# A nanobody against the helical face of a gammaproteobacterial toxin

The surface this nanobody covers, on a toxin from Gammaproteobacteria, is almost entirely helical. It mixes leucines and aromatic rings with acidic and other polar side chains, and a strand runs along one edge.

Target sequence: MTLQIHKQALAEQDLLDIWLYSYQQWGEAQADHYLDELNTAMQGLIDYPLAYRERLEFSPPVRICHHARHLIVYVVAERYLHIVRVLHESMDIEVLLSD

Starting nanobody: QVQLVESGGGSVQAGGSLRLSCAASGSLSELLLAGWYRQAPGKQRELVAAISIGGGAAYADFVKGRFTISRDNAKNTVYLQMNSLKPEDTAVYYCKAGKDPLGFSSGKNNYWGQGTQVTVSS

Predicted structure:
């Protein structure tokens, strides 16, 4: 059955911050392009939702897809693929996802 | 269904200031990203400043330091404070807002105002 994507509030905020940063650094066209790439990567997870291992060091466990400069942090539950966060690859995810 | 109405445009001497307002008819808190664009005669429309619902803002290089974007969700209004205006700032200024950053420039689920003229005389 086809999963539906649900972006959690913090993931939506992460995407807004990514767009603003990208616009500030490289302009509108690059910001739009990069957000389209991230969206494509998130949509692609529907085809292989379990391809990335569960990271049991987190509670609850999450799966992480690395795309370009960002980590797409997600969980699969019922009929949804929940995007939990979208974090820059340089961030300390163990600190950010604690608790 | 959101309508955006700009105001605050007008004529000003170089070095002067104007404050543009963009009033939303619906709830601005549903609009995750808002911005101001401008279009001078014979030129393409260009993004001047953007602000997220959380208050983060970004500016085009050509206006950094002179303009400040802000939003007041209680008043359903987005503002552009323009200081130290130059003749090159002469343009029609448009408010734009959208529910989703993933298509902000491409137009889906985005709303545009009708525009307000800003004219800066030397």
């Amino acid at each position: 059955m086809t999963l539906q994507i649900h972006k959690q509030a913090l993931a939506e905020q992460d995407l807004l911050d990514i767009w603003l940063y990208s616009y500030q650094q490289w302009g509108e066209a690059q910001a739009d392009h990069y957000l389209d790439e991230l969206n494509t990567a998130m949509q692609g997870l529907i085809d292989y939702p379990l391809a990335y291992r569960e990271r049991l060091e987190f509670s609850p466990p999450v799966r992480i897809c690395h795309h370009a400069r960002h980590l797409i942090v997600y969980v699969v539950a019922e009929r949804y693929l929940h995007i939990v966060r979208v974090l820059h690859e340089s961030m300390d995810i163990e600190v950010l996802l604690s608790d | 269904q959101v309508q955006l109405v700009e105001s605050g445009g007008g004529s000003v001497q170089a070095g002067g200031s104007l404050r543009l307002s963009c009033a939303a008819s619906g709830s601005l808190s549903e609009l995750l990203l808002a911005g101001w664009y401008r279009q001078a005669p014979g030129k393409q429309r260009e993004l001047v400043a953007a602000i997220s619902i959380g208050g983060g803002a970004a500016y085009a290089d050509f206006v950094k330091g002179r303009f400040t974007i802000s939003r007041d969700n209680a008043k359903n209004t987005v503002y552009l404070q323009m200081n130290s205006l130059k003749p090159e700032d002469t343009a029609v200024y448009y408010c734009k807002a959208g529910k989703d950053p993933l298509g902000f420039s491409s137009g889906k689920n985005n709303y545009w105002g009708q525009g307000t003229q800003v004219t800066v005389s030397s």

Numbering is sequential along each chain and follows no antibody scheme. All structures and effects here come from computational prediction, and real binding may differ.

At the start, the binder's CDR1 and CDR2 loops lie against target Leu16, Trp19, Leu20, Tyr23 and Gln24, while its framework hydrogen-bonds to Tyr23 and Glu28. CDR3 reaches from target Leu15 across to Asp32, Leu35 and Asn39. Every mutation is in the binder, and each design is compared with the baseline, the best design up to that point.

## Around target Trp19 and Leu20

Mutating Ala58 to Ser, in CDR2, gives a large predicted loss. The alanine's methyl group sits against target Leu20, Tyr23 and Gln24, and with serine the model cannot place the binder reliably. The added hydroxyl may lose its water in this snug spot without finding a hydrogen-bond partner.

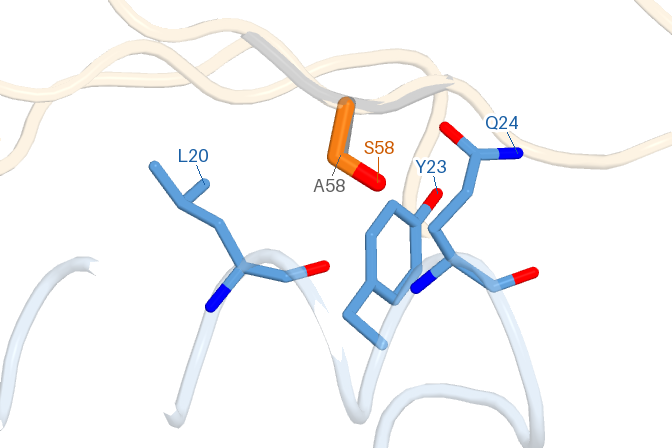
Ala58 to Ser, overlaid on the baseline pose beside target Leu20, Tyr23 and Gln24, with the old side chain gray, the new one orange and the target's residues blue. Each close-up shows one of several predicted models, with close polar atoms joined by dashes; the discussion ignores those that don't recur across predictions.

Leu33 to Gln, in CDR1, is predicted to impair binding. The leucine rests on target Trp19 and Leu20, whereas the glutamine design has no well-defined binding position. A polar amide is probably a poor substitute between an indole ring and a leucine.

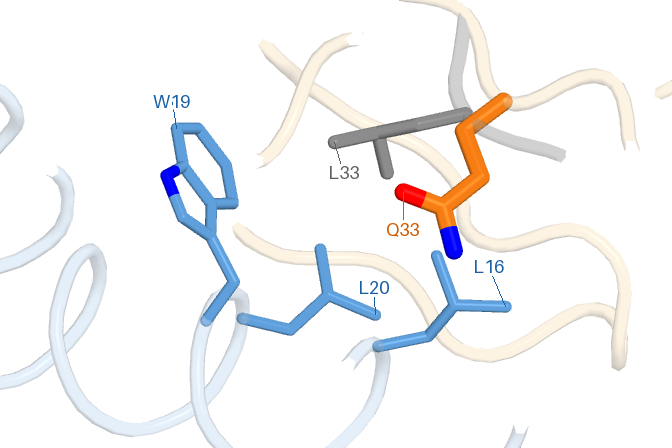
Leu33 to Gln, overlaid on the baseline pose, with target Leu16, Trp19 and Leu20.

With Phe104 to Lys, in CDR3, predicted affinity falls sharply. Phenylalanine lies against target Trp19, and with lysine the arrangement of the complex becomes uncertain. Target Asp32 is nearby, but any attraction to it apparently cannot make up for the missing ring.

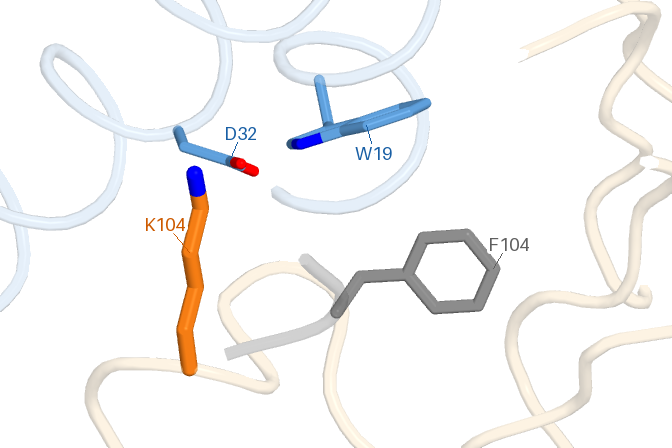
Phe104 to Lys, overlaid on the baseline pose, with target Trp19 and Asp32.

Combining Leu33 to Val with Pro101 to Val leaves computed binding about level. The shorter residue 33 leaves target Trp19 and Leu20 and touches Leu16 instead. Val101 keeps the proline's contacts with target Leu15 and Leu16 and adds a backbone hydrogen bond to Glu12, while binder Ser105 loses its hydrogen bond to target Asp32. The mutations could each be neutral or could cancel out, and the starting design remains the baseline.

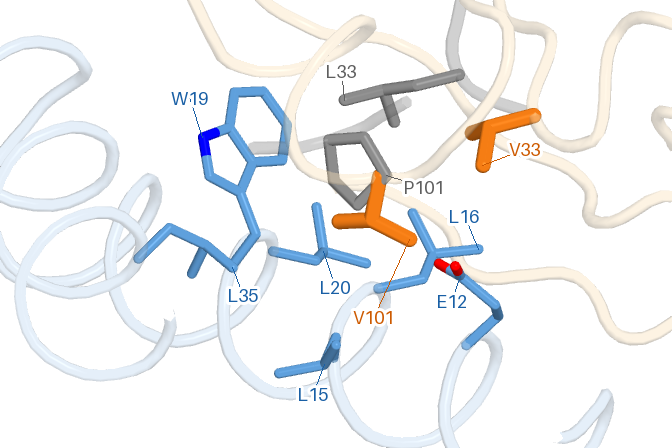
Leu33 to Val and Pro101 to Val, with target Glu12, Leu15, Leu16, Trp19, Leu20 and Leu35.

## CDR2 against the target helix

The modelled interaction gets much weaker with Ala58 to Met. No dependable pose emerges once this long side chain replaces the methyl against target Leu20, Tyr23 and Gln24. Methionine is nonpolar, so lack of room is the likelier problem.

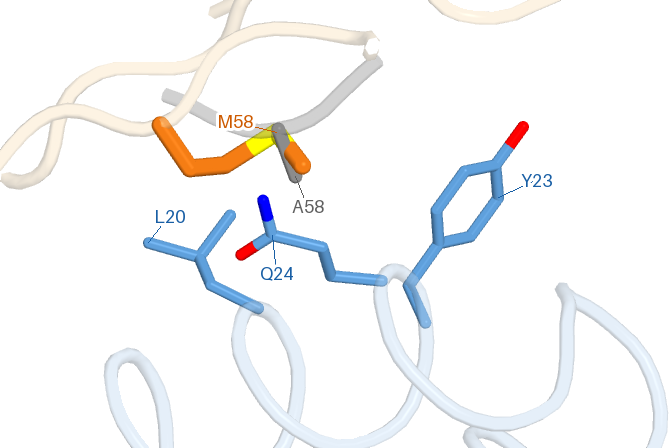
Ala58 to Met, with target Leu20, Tyr23 and Gln24.

Gly54 to Ile brings a large predicted loss. The glycine only grazes target Gln13, yet the isoleucine design has no clear docking position, so lost contacts explain little. The loop may need a backbone shape that glycine adopts easily, or it may have no space for a branched side chain.

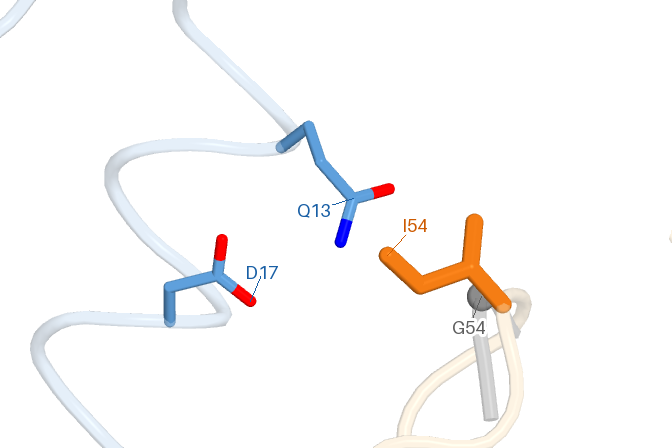
Gly54 to Ile, overlaid on the baseline pose, with target Gln13 and Asp17.

Computed binding goes down with Ala58 to Thr. The alanine's fit against target Leu20, Tyr23 and Gln24 again gives way to an uncertain pose. Threonine adds both bulk and a hydroxyl, though the contacts do not explain why it costs less than serine.

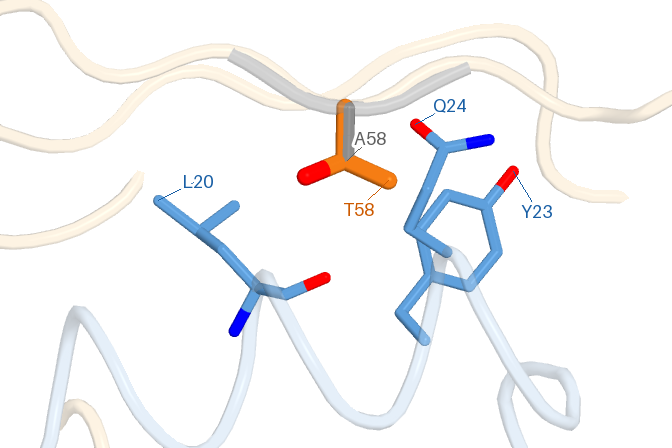
Ala58 to Thr, overlaid on the baseline pose, with target Leu20, Tyr23 and Gln24.

Ala58 to Ile is predicted to impair binding severely, and the binder's placement is again unresolved. Every replacement tried is larger than alanine, and polar and nonpolar ones alike fare worse. The simplest inference is that target Leu20, Tyr23 and Gln24 leave room for little more than a methyl. Extra bulk could also strain the nearby hydrogen bonds from the backbone of binder Tyr59 and Ala60 to target Gln24 and Tyr23.

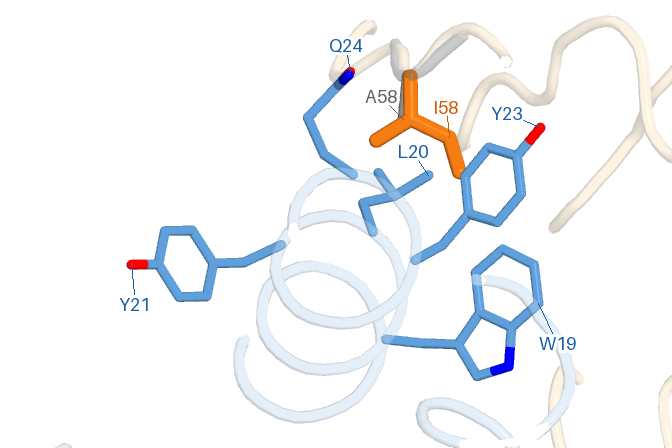
Ala58 to Ile, overlaid on the baseline pose, with target Trp19, Leu20, Tyr21, Tyr23 and Gln24.

## CDR3 and the neighbouring loops

Pro101 to Val on its own gives a predicted gain and enters the baseline. Valine keeps the contacts with target Leu15 and Leu16 and also reaches Trp19 and Leu35, so its branched side chain seems to fill this hydrophobic patch better than the proline ring. Elsewhere, binder Val48 gains a backbone hydrogen bond to target Tyr23, and binder Ser105 loses its bond to Asp32. The result suggests that Leu33 to Val offset this benefit in the earlier pair.

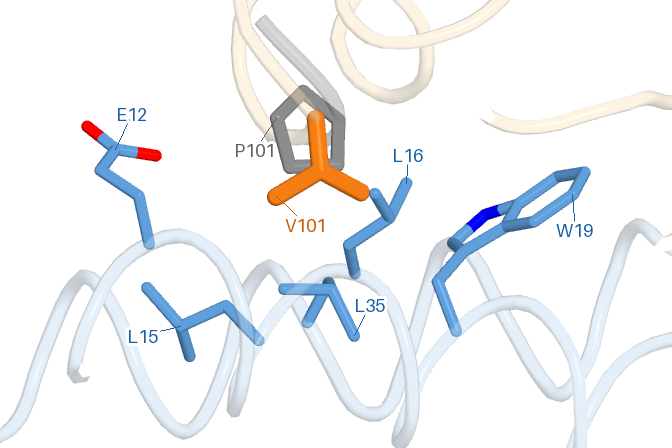
Pro101 to Val, with target Glu12, Leu15, Leu16, Trp19 and Leu35.

Predicted affinity falls steeply with Ser105 to Asp. In the new baseline the serine rests against target Asp32, and with aspartate the model finds no convincing complex. Repulsion between adjacent carboxylates is the likely cause.

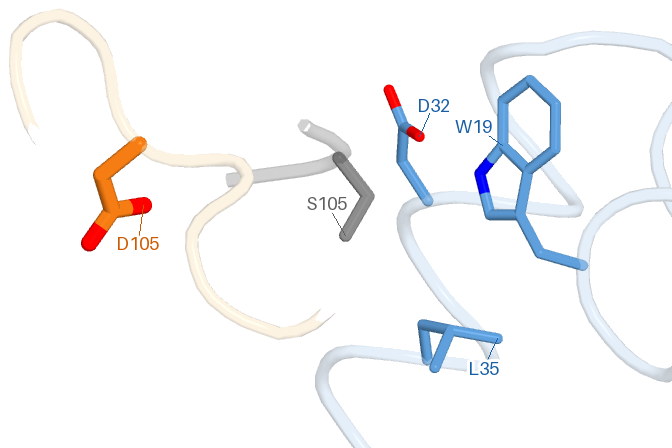
Ser105 to Asp, overlaid on the baseline pose, with target Trp19, Asp32 and Leu35.

Leu33 to Phe together with Tyr59 to Met produces a large predicted loss. In the baseline, Leu33 touches target Leu16 and Trp19, and the Tyr59 backbone hydrogen-bonds to target Gln24. The mutant has no reliable pose. A rigid ring may crowd position 33, and methionine can in principle make the same backbone bond, but neither mutation is tested alone.

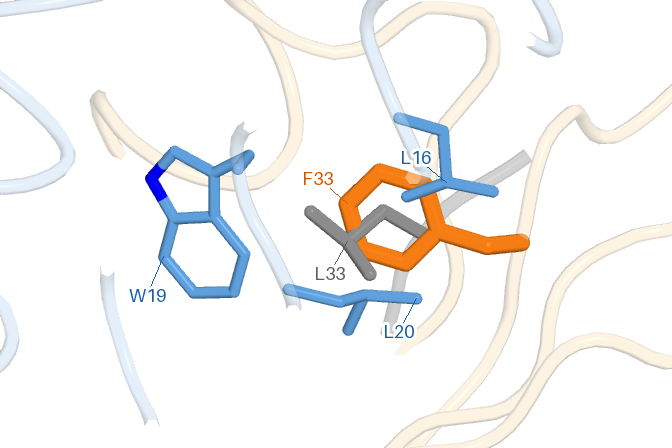
Leu33 to Phe, with target Leu16, Trp19 and Leu20.

Ser52 to Thr with Phe104 to Trp is predicted to improve binding, and both are carried forward. Residue 52 shifts its contact from target Leu16 to Leu20, while Trp104 stays on target Trp19. Binder Leu33 loses touch with target Leu16, as does Val101 with Leu35. Threonine's extra methyl and tryptophan's broader ring could each add nonpolar contact, so the credit belongs to the pair.

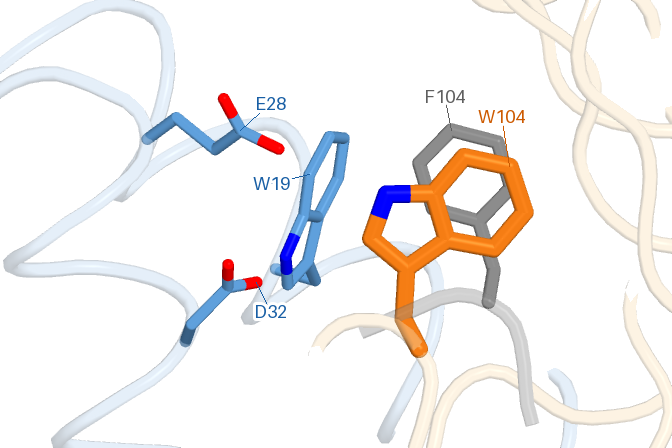
Phe104 to Trp, with target Trp19, Glu28 and Asp32.

Tyr59 to Glu with Leu102 to Val makes little difference to predicted affinity, and neither is kept. Residue 59 loses its backbone hydrogen bond to target Gln24 and only brushes Tyr23. Leu102 spans target Lys7, Leu15, Leu35 and Asn39, of which valine retains just Asn39, while binder Thr52 picks up target Leu16. The lost contacts may matter less than they appear to, although opposing effects could be hidden in the pair.

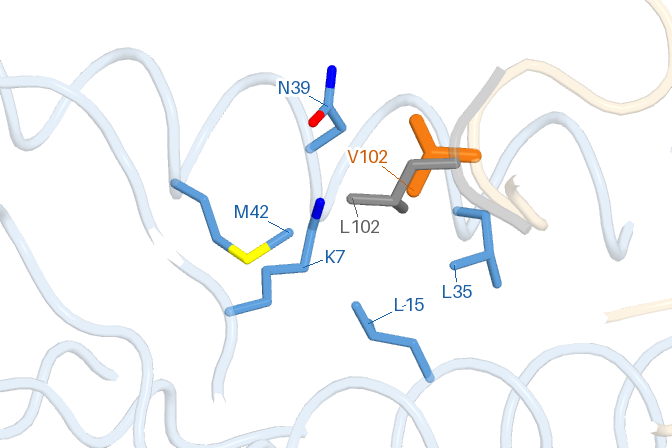
Leu102 to Val, with target Lys7, Leu15, Leu35, Asn39 and Met42.

With Ser105 to Ile the modelled interaction gets stronger, and this design becomes the baseline. Serine touches target Asp32, whereas isoleucine extends to Leu35 and Asp36 as well. Binder Leu102 gives up its contact with target Leu35, and Leu33 regains Leu16. Unlike aspartate, isoleucine brings no charge to these acidic neighbours, and it probably benefits from covering the leucine between them.

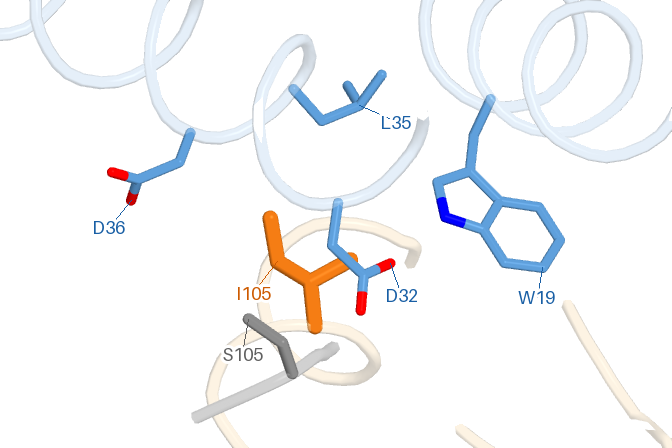
Ser105 to Ile, with target Trp19, Asp32, Leu35 and Asp36.

## CDR1 and the rim of CDR2

Computed binding holds roughly steady with Leu33 to Met and Ala57 to Val, which are not retained. Methionine touches target Leu16 and Trp19 just as leucine does, consistent with a site that accepts a flexible nonpolar chain of similar size. Residue 57 stays at the fringe near target Leu20. Binder Leu47 and Val48 lose their backbone hydrogen bonds to target Tyr23, with no evident net cost.

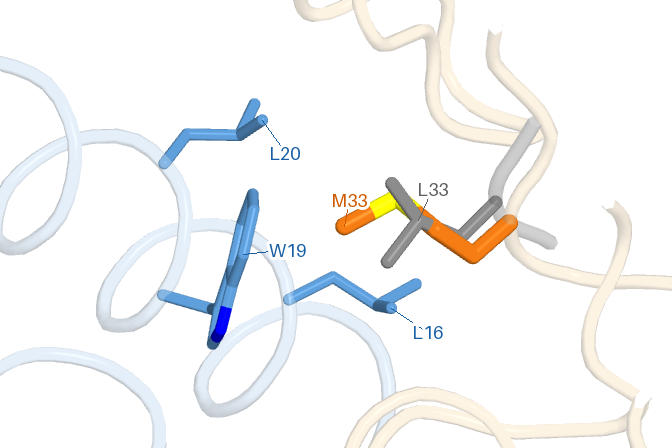
Leu33 to Met, with target Leu16, Trp19 and Leu20.

Gly56 to Asn has no clear effect on predicted affinity, so the baseline stands. Glycine skims target Leu20, and asparagine adds only a glancing contact with Asp17, while binder Leu102 recovers target Leu35. The amide probably stays mostly in solvent at this edge.

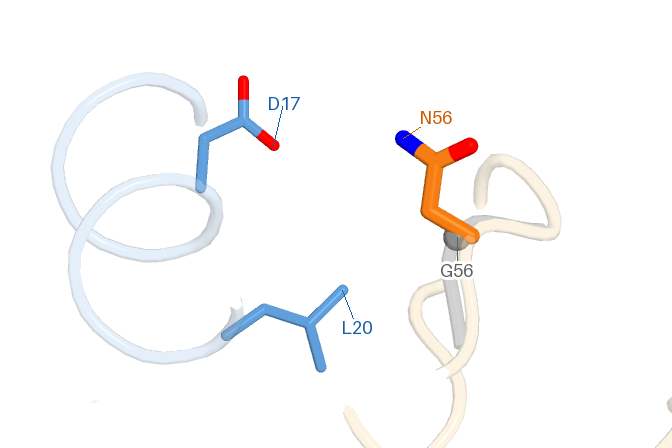
Gly56 to Asn, with target Asp17 and Leu20.

For Gly56 to Tyr combined with Val101 to Tyr, computed binding goes down sharply. Tyr56 settles onto target Leu20. Tyr101 keeps target Leu15, Leu16 and Leu35 and forms hydrogen bonds, through its own backbone to Glu12 and to the backbone of Leu35, but it loses Trp19. In the framework, Tyr37 and Leu47 no longer press against target Glu28, and Val48 loses its bond to Tyr23. One or both rings may push the binder out of its fit, so new local contacts need not mean a better complex.

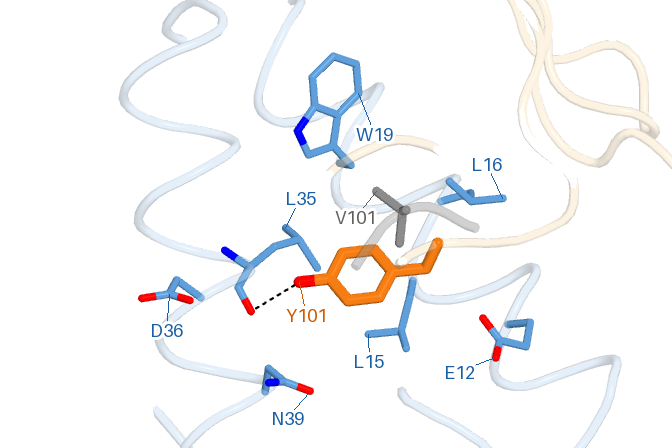
Val101 to Tyr, with target Glu12, Leu15, Leu16, Trp19, Leu35, Asp36 and Asn39.

Ile53 to Val leaves the modelled interaction essentially unchanged and is not adopted. Neither side chain makes a consistent contact with the target, which probably explains why removing a carbon matters so little.

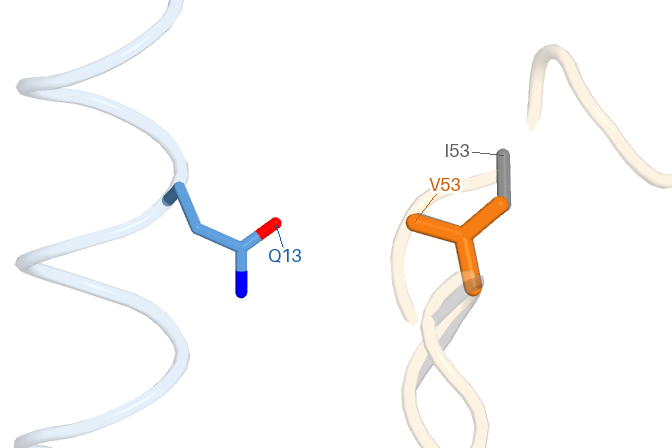
Ile53 to Val, with target Gln13.

## The interface as a whole

The best design carries Ser52 to Thr, Pro101 to Val, Phe104 to Trp and Ser105 to Ile. Its predicted binding is far stronger than that of the starting nanobody, and its interface is modelled with confidence.

Final nanobody: QVQLVESGGGSVQAGGSLRLSCAASGSLSELLLAGWYRQAPGKQRELVAAITIGGGAAYADFVKGRFTISRDNAKNTVYLQMNSLKPEDTAVYYCKAGKDVLGWISGKNNYWGQGTQVTVSS

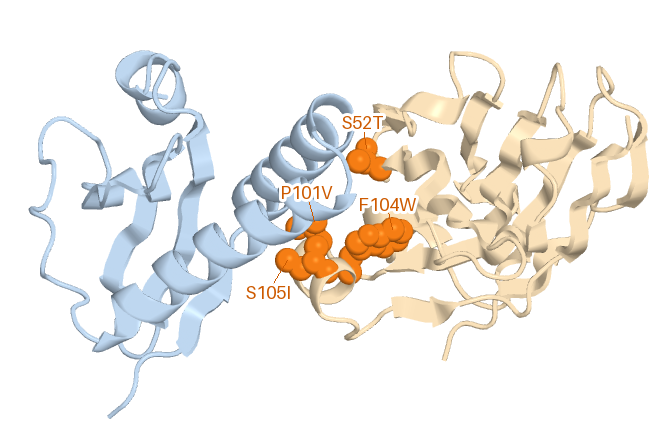
The final complex, with the target pale blue, the binder pale orange and the side chains that differ from the start as orange spheres.

The predictions favor close nonpolar coverage of target Leu15, Leu16, Trp19, Leu20 and Leu35. On the binder, that means a compact branched valine at 101, an aromatic ring at 104 against target Trp19, and isoleucine at 105 reaching target Leu35. Trp104 is supported only in combination with Thr52. Position 33 suits leucine, and possibly methionine, while position 58 suits alanine over every alternative tried. Binder Tyr37 and the backbone of Leu47, Val48, Tyr59 and Ala60 supply hydrogen bonds to target Glu28, Tyr23 and Gln24, though some come and go with little predicted effect.

The modest mutations tried at binder positions 53, 56 and 57 bring no predicted benefit. The predictions argue against enlarging Ala58, putting isoleucine in place of Gly54, and placing glutamine at 33, lysine at 104 or an acid at 105 beside target Asp32. Large rings at 33, 56 and 101 also warrant caution, although each is seen only alongside another mutation.